# A nanobody against a bacterial putative restriction endonuclease domain-containing protein

Target sequence: MMVANPTRHYTLEEYFELERRDEERYEYWNGEVFCMSGVSPEHDQIESNLNFHLRNKLAGRNCRVFLANMRIKVPSAPPYRYADLSALCGEARFEKIGGVDALTNPSLIIEVLSESTEAYDRGDKFTHYKSVPTFSEYLLIAQHRPHVTQFVKQDEGSWLQHEFNDLNAALNLVSLGCELTMTEVYQNITFDENAPPYNLRPSS

Starting nanobody: EVQLVESGGGLVQAGGSLRLSCAASGSTFSSDFMGWYRQAPGKQRVVVASIDDDGQTAYSNSVKGRFTISRDNAKNTVYLQMNSLKPEDTAVYYCWLFAENNKPYWGQGTQVTVSS

In silico complex, binder last:
Amino acid sequence: MMVANPTRHYTLEEYFELERRDEERYEYWNGEVFCMSGVSPEHDQIESNLNFHLRNKLAGRNCRVFLANMRIKVPSAPPYRYADLSALCGEARFEKIGGVDALTNPSLIIEVLSESTEAYDRGDKFTHYKSVPTFSEYLLIAQHRPHVTQFVKQDEGSWLQHEFNDLNAALNLVSLGCELTMTEVYQNITFDENAPPYNLRPSS
Amino acid sequence: EVQLVESGGGLVQAGGSLRLSCAASGSTFSSDFMGWYRQAPGKQRVVVASIDDDGQTAYSNSVKGRFTISRDNAKNTVYLQMNSLKPEDTAVYYCWLFAENNKPYWGQGTQVTVSS
């Protein structure tokens, strides 16, 4: 992530002008603008796998899957944020913000992690997404080893965390009412056979 | 706005073949993802086959090798060639697609009945 001009504060109108003119995607925070640079081949392949498999599982249901160019209205981090994927079942709703559409009612948000974004995606970005009224399920997908972290909203203010480390495992996507397997997420991904195993904690 | 009309269903003996067609119509549209699912009474839907705008296909394990999905973009039509049919293939078959802005559409279905 690169700041477009690190010595300059941007107004919201200046940010919207940048977004209207440029083919790059940008995010705004307190006068600073961050360029959402390109992604690795593994990141792109995982996003493609999710799009393919989720849309197959949702066939014939009134559900929508949106990719990395869809803006999400995030009330605590105006004007909006970009996720790698967002989805919902039911009618998708949009609001014009700075002249562009932003999705207002995702239930599922997915981020594919990179070294440069992992702390943000696990921390502040997740916290900001909680200001989205319909947001109820969050996936963090590692790209260099088989690891998915799932958060499912329980009671007001609480979230249940699950972790999946086995290619033979399956996730129940509560918000979409479908199952997603680790082999589907990582289709056509080659992992470094010498990488150490990833164990955040013992299975509970 | 987008309308899907399935055809080609019917009654067939086990071992036989059917070809399903699904014509998509509406104003200007393009679809990057089309497919077929089926549902028998009292059972969960089963996604049968899909094809994307690059021609990449996927099949459920129960139909792999017997069914072939194809699309004709000039006619906005998706096909399902069903060979070596089994009684377990008996179901209502629905075509589906995602149009621009990932908006989903599906047809009213066509009955396929495979007698033993």

The binder sits on a target helix bearing F52, R55 and N56, the following loop at A59 to R61, and a strand bearing R64 and V65. Its three CDR loops and its framework all make contact. Numbering runs sequentially along each chain, not by an antibody scheme.

Structures and outcomes alike are computed, so each verdict comes from a model and none from an experiment. Each round makes replacements in the parent sequence, the best design so far, and is compared with it.

## CDR3 and the end of the target helix

Round 1. In the binder's CDR3, F98 lies against target R55, N102 hydrogen-bonds with target R64 and V65, and P104 rests on target R64. What does F98D + N102Q + P104E do?

Result: The variant is predicted to bind much more tightly and becomes the parent sequence. The binder shifts, and D98 forms a salt bridge with target R55. Q102 touches target R55 and V65 and bonds to the V65 backbone, while E104 meets target A59 and bonds to the G60 backbone. Pairing an acid with arginine plausibly helps, but no single replacement can be credited.

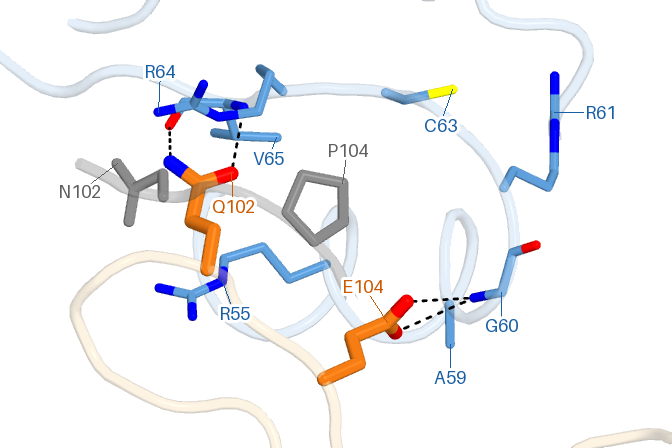
N102Q + P104E, with old side chains in gray, new ones in orange, and target residues including R55, G60 and V65 in blue. These views use one predicted model apiece and draw its polar contacts as dashes; the discussion ignores those that don't recur across predictions.

## The helix face and the neighboring strand

Round 2. Binder F33, in CDR1, touches target N51, F52 and R55. In CDR2, S50 and A58 also touch target F52, and S50 hydrogen-bonds to target N56. How does F33W + S50T + A58F fare?

Result: By the model, it is far less likely to bind, and no reliable placement emerges. All three side chains grow, so crowding around target F52 is one possible cause.

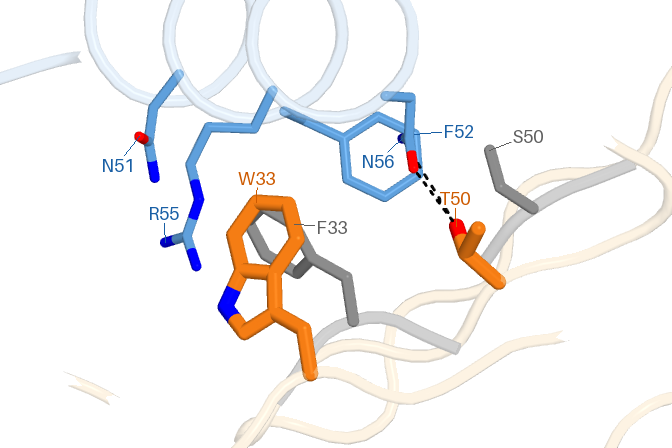
F33W + S50T beside target N51, F52, R55 and N56.

Round 3. Binder T57 makes a backbone hydrogen bond with target Q187, E100 grazes target R55, and Q102 contacts target R55 and V65. What follows from T57S + E100W + Q102D?

Result: The set is predicted to destabilize the complex greatly, leaving the binder's position uncertain. Aspartate may be unable to reproduce glutamine's bond to the strand, though the other replacements could also matter.

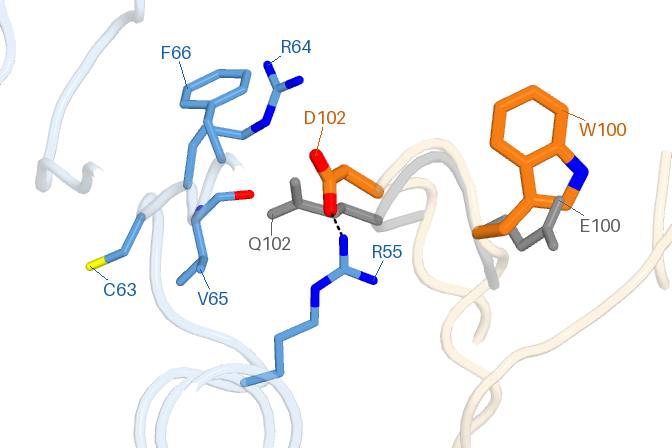
E100W + Q102D near target R55, R64, V65 and F66.

Round 4. Binder F33 covers target N51, F52 and R55, W96 in CDR3 covers target R55, N56 and A59, and Q102 bonds to target V65. What happens with F33L + W96L + Q102L?

Result: Much weaker binding is predicted. L33 keeps target F52 and R55, L96 only brushes target A59, and L102 lies on target R64 without the backbone bond. Binder Q56 also loses hydrogen bonds to target Q45 and N188. The lost aromatic surface and polar bonds probably outweigh the contacts gained elsewhere.

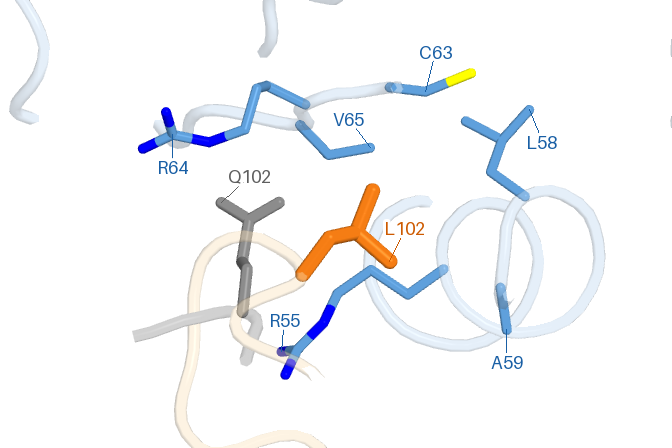
Q102L among target R55, A59, R64 and V65.

Round 5. Binder I51, in CDR2, scarcely reaches target F52. What is the effect of I51L?

Result: Predicted binding is about the same, and I51 stays. Leucine is equally marginal to target F52, which may explain why its different branching matters little.

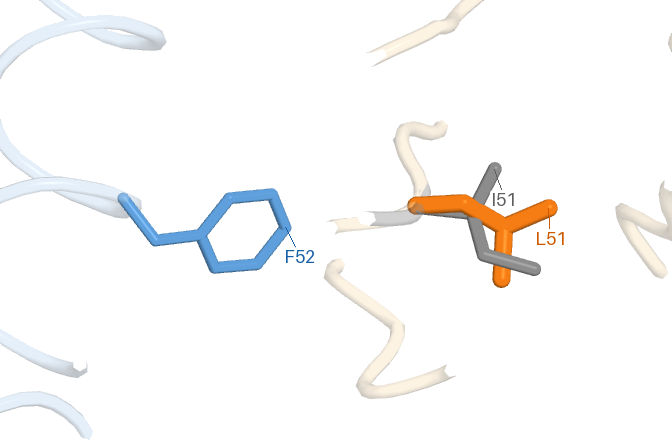
I51L near target F52.

Round 6. Binder Q102 lies against target R55 and V65 and bonds to the V65 backbone. What does Q102R do?

Result: This replacement is predicted to destabilize the complex. R102 gives up those contacts and brings a positive charge near target R64. Repulsion may contribute, but loss of glutamine's fit would also suit the earlier aspartate and leucine variants.

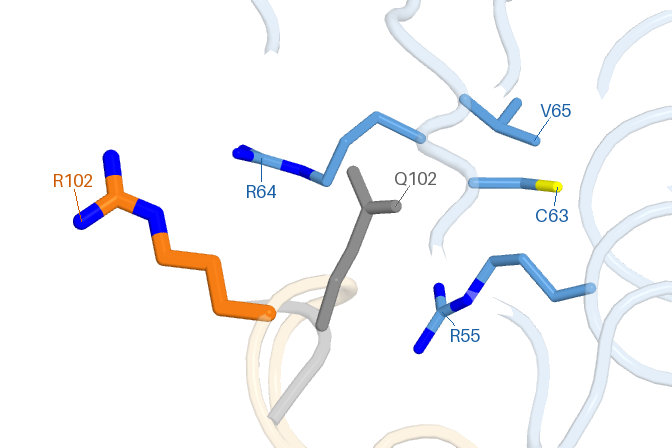
Q102R beside target R55, R64 and V65.

Round 7. Binder F33 and D52, the latter in CDR2, both touch target F52, while Q102 bonds to target V65. How does F33I + D52N + Q102T compare?

Result: The variant is predicted to bind more weakly. I33 touches target F52 and R55, and N52 stays on target F52, but T102 finds no lasting partner. Losing the strand contact is a reasonable suspect, although this round does not isolate it.

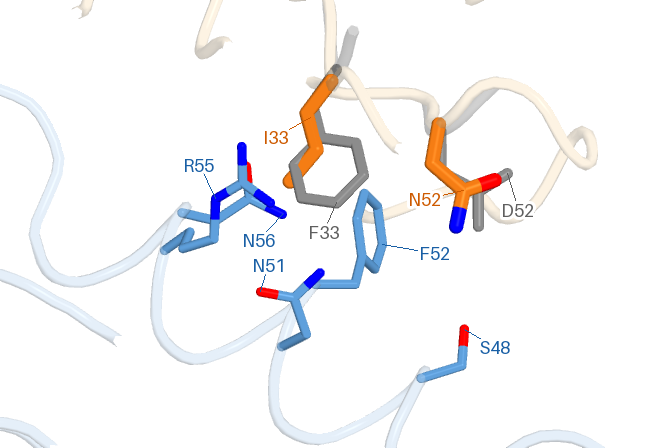
F33I + D52N facing target N51, F52 and R55.

## Around target F52 and N56

Round 8. Binder A58 rests against target F52. What comes of A58S?

Result: The model finds binding about equally likely, so A58 remains. Serine keeps the same contact, and its hydroxyl appears to add nothing useful.

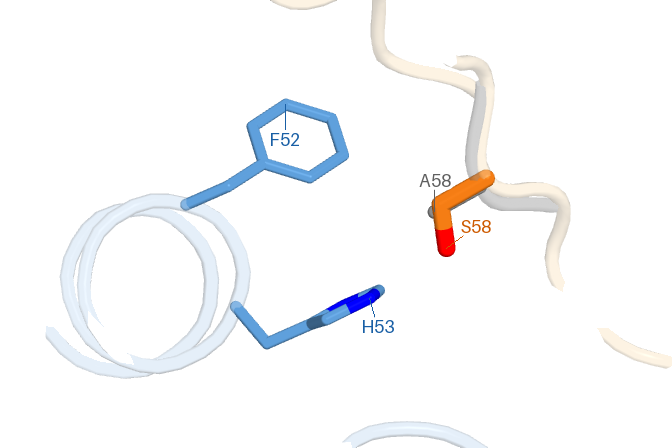
A58S next to target F52 and H53.

Round 9. Binder S50 touches target F52 and hydrogen-bonds to target N56. How does S50N fare?

Result: It is predicted to stabilize the complex and enters the parent sequence. N50 lies against both target residues, though the hydrogen bond is gone. The somewhat longer amide side chain may fill this space better.

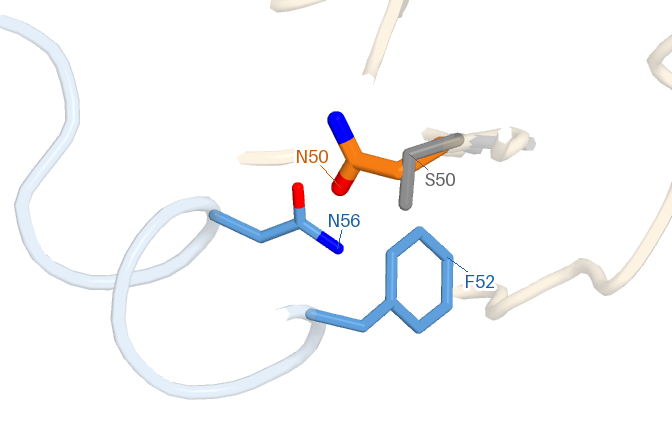
S50N beside target F52 and N56.

Round 10. Binder D52 lies against target F52. What does D52N do alone?

Result: Predicted stability is essentially unchanged, and the parent sequence keeps D52. Asparagine touches the same ring, suggesting that this contact does not need a charge.

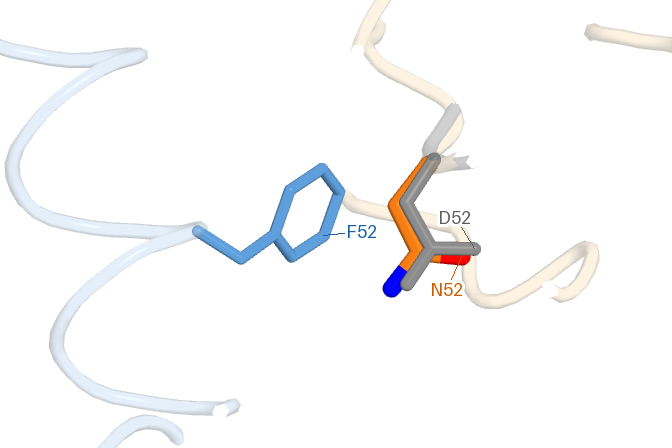
Binder replacement D52N beside target F52.

## Target R55 and the edge at Q187

Round 11. Binder F33 contacts target N51, F52 and R55, T57 has a backbone bond with target Q187, and Q102 bonds to target V65. What follows from F33L + T57V + Q102E?

Result: Binding becomes far less likely by the model, which settles on no dependable arrangement. Glutamate matches glutamine in size but lacks its hydrogen-bond donor. That could matter at the strand, though the three effects cannot be separated.

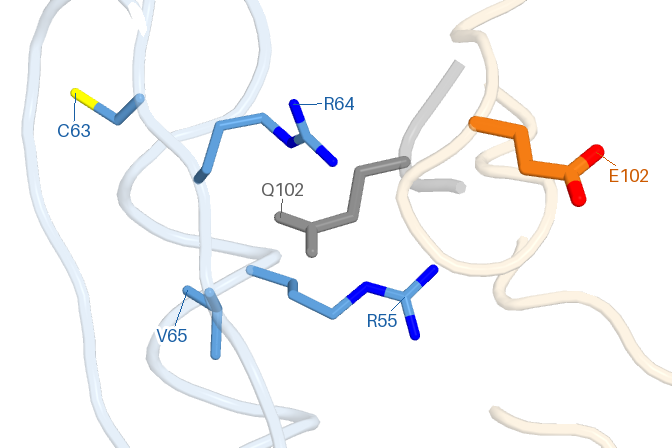
Q102E near target R55, R64 and V65.

Round 12. Binder F33 and D52 both touch target F52, and D98 pairs with target R55. What happens with F33Y + D52W + D98E?

Result: A large destabilization is predicted, with no trustworthy structure from which to read contacts. Added bulk near the helix or a misplaced, longer acid might be responsible.

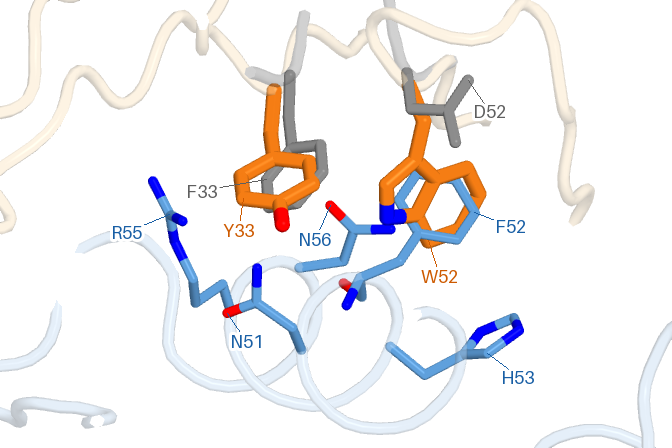
F33Y + D52W, laid onto the parent sequence's pose, with target N51, F52, H53 and R55.

Round 13. Binder F33 spans target N51, F52 and R55. What does F33I do alone?

Result: The variant is predicted to bind about as tightly and is not adopted. I33 keeps target F52 and R55 but releases N51, so an aromatic ring seems unnecessary here. Together with round 10, this points toward Q102T as the liability in round 7.

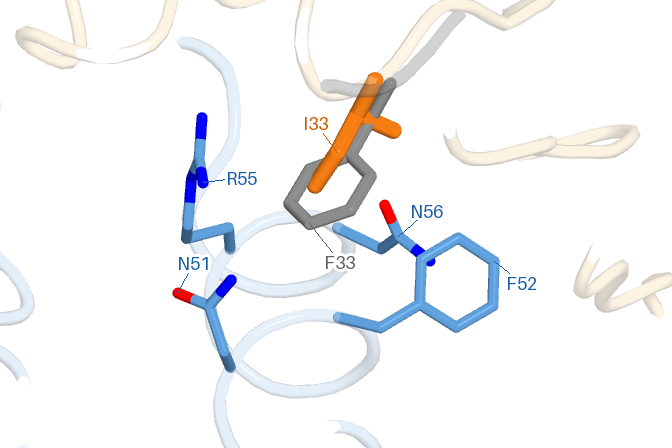
F33I facing target N51, F52, R55 and N56.

Round 14. Binder Q56, in CDR2, hydrogen-bonds to target N49 and N188 and touches target F52 and Q187. Binder F33 and D52 also meet target F52. How does F33I + D52N + Q56L compare?

Result: Tighter binding is predicted, and all three replacements join the parent sequence. L56 keeps target F52 and Q187 without the hydrogen bonds, I33 touches target F52 and R55, and N52 touches target F52. Since F33I and D52N were each neutral alone, nonpolar leucine against the target's ring is the likeliest contributor, though it may depend on its companions.

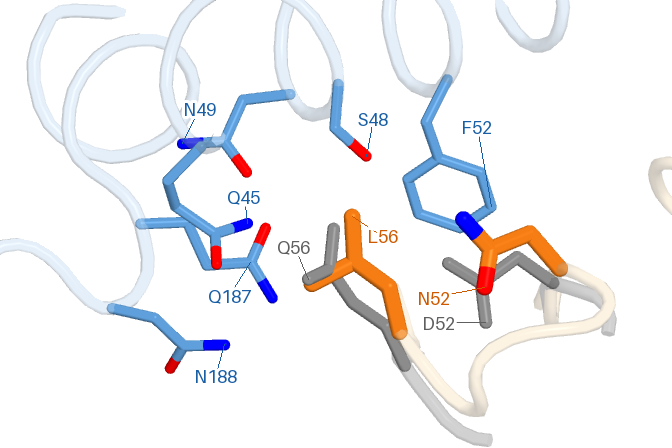
D52N + Q56L among target N49, F52, Q187 and N188.

Round 15. Binder I33 contacts target F52 and R55, L56 contacts target F52 and Q187, and D98 pairs with target R55. What comes of I33L + L56P + D98E?

Result: The model rates this variant far less likely to bind and cannot place it reliably. Proline may distort CDR2, or glutamate may spoil the salt bridge's geometry, but no contacts are available to decide.

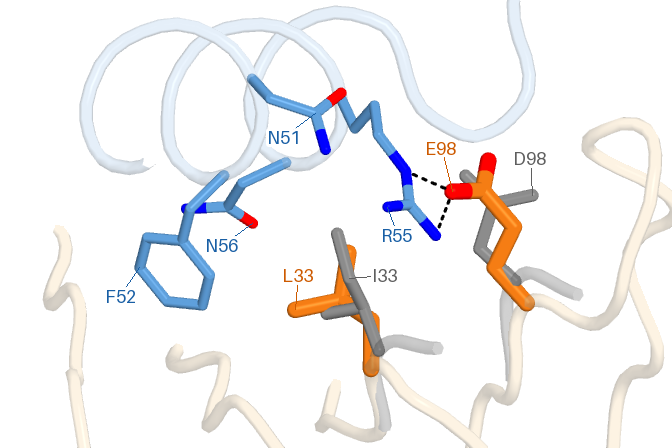
I33L + D98E near target F52, R55 and N56.

Round 16. Binder I33 touches target F52 and R55, D98 pairs with target R55, and E104 meets target A59 and the G60 backbone. What is the effect of I33F + D98W + E104D?

Result: The complex is predicted to be much less stable, so the parent sequence stands. F33 regains target N51, W98 lies on target R55 without a salt bridge, and D104 keeps its bond to target G60 but leaves A59. Binder D32 also loses its salt bridge to target R55. Leaving that arginine without these acids is a plausible cause, though not an isolated one.

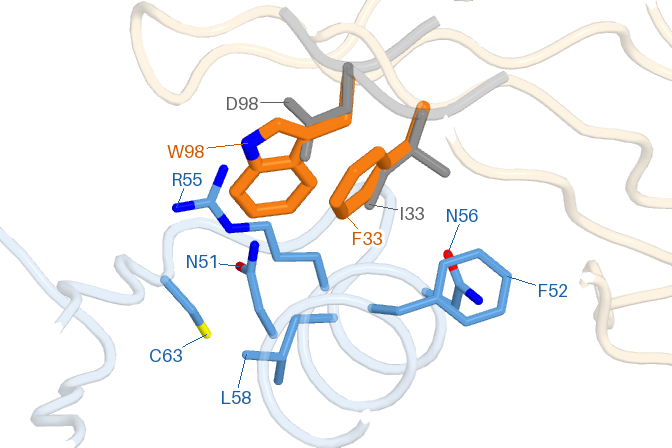
I33F + D98W beside target N51, F52, R55 and N56.

## The whole interface

The best design comes from round 14. It carries F33I + S50N + D52N + Q56L + F98D + N102Q + P104E and is predicted to bind much more tightly than the starting nanobody.

Final sequence: EVQLVESGGGLVQAGGSLRLSCAASGSTFSSDIMGWYRQAPGKQRVVVANINDDGLTAYSNSVKGRFTISRDNAKNTVYLQMNSLKPEDTAVYYCWLDAENQKEYWGQGTQVTVSS

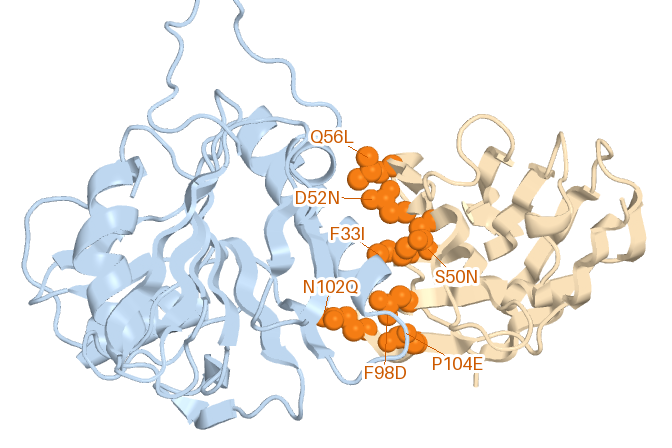
The final complex, with the target in pale blue, the binder in pale orange, and side chains that differ from the start as orange spheres.

The predictions favor a binder that surrounds target F52 with small or medium side chains: asparagine at 50, leucine at 56, aspartate or asparagine at 52, and alanine or serine at 58. Binder position 33 accepts either isoleucine or phenylalanine. Target R55 appears to want short acids, supplied by binder D32 and D98, while neutral glutamine at binder 102 best suits the backbone of target V65. Binder Y37, W96, E104 and W106 cover target A59, and T57 bonds to target Q187, although none was tested alone.

The predictions disfavor giving up binder Q102, whether for a positive charge near target R64 or for the other residues tried. On the less certain evidence of combined replacements, they also discourage extra bulk around target F52, a smaller side chain at binder 96, proline at binder 56, and a longer or aromatic substitute for binder D98.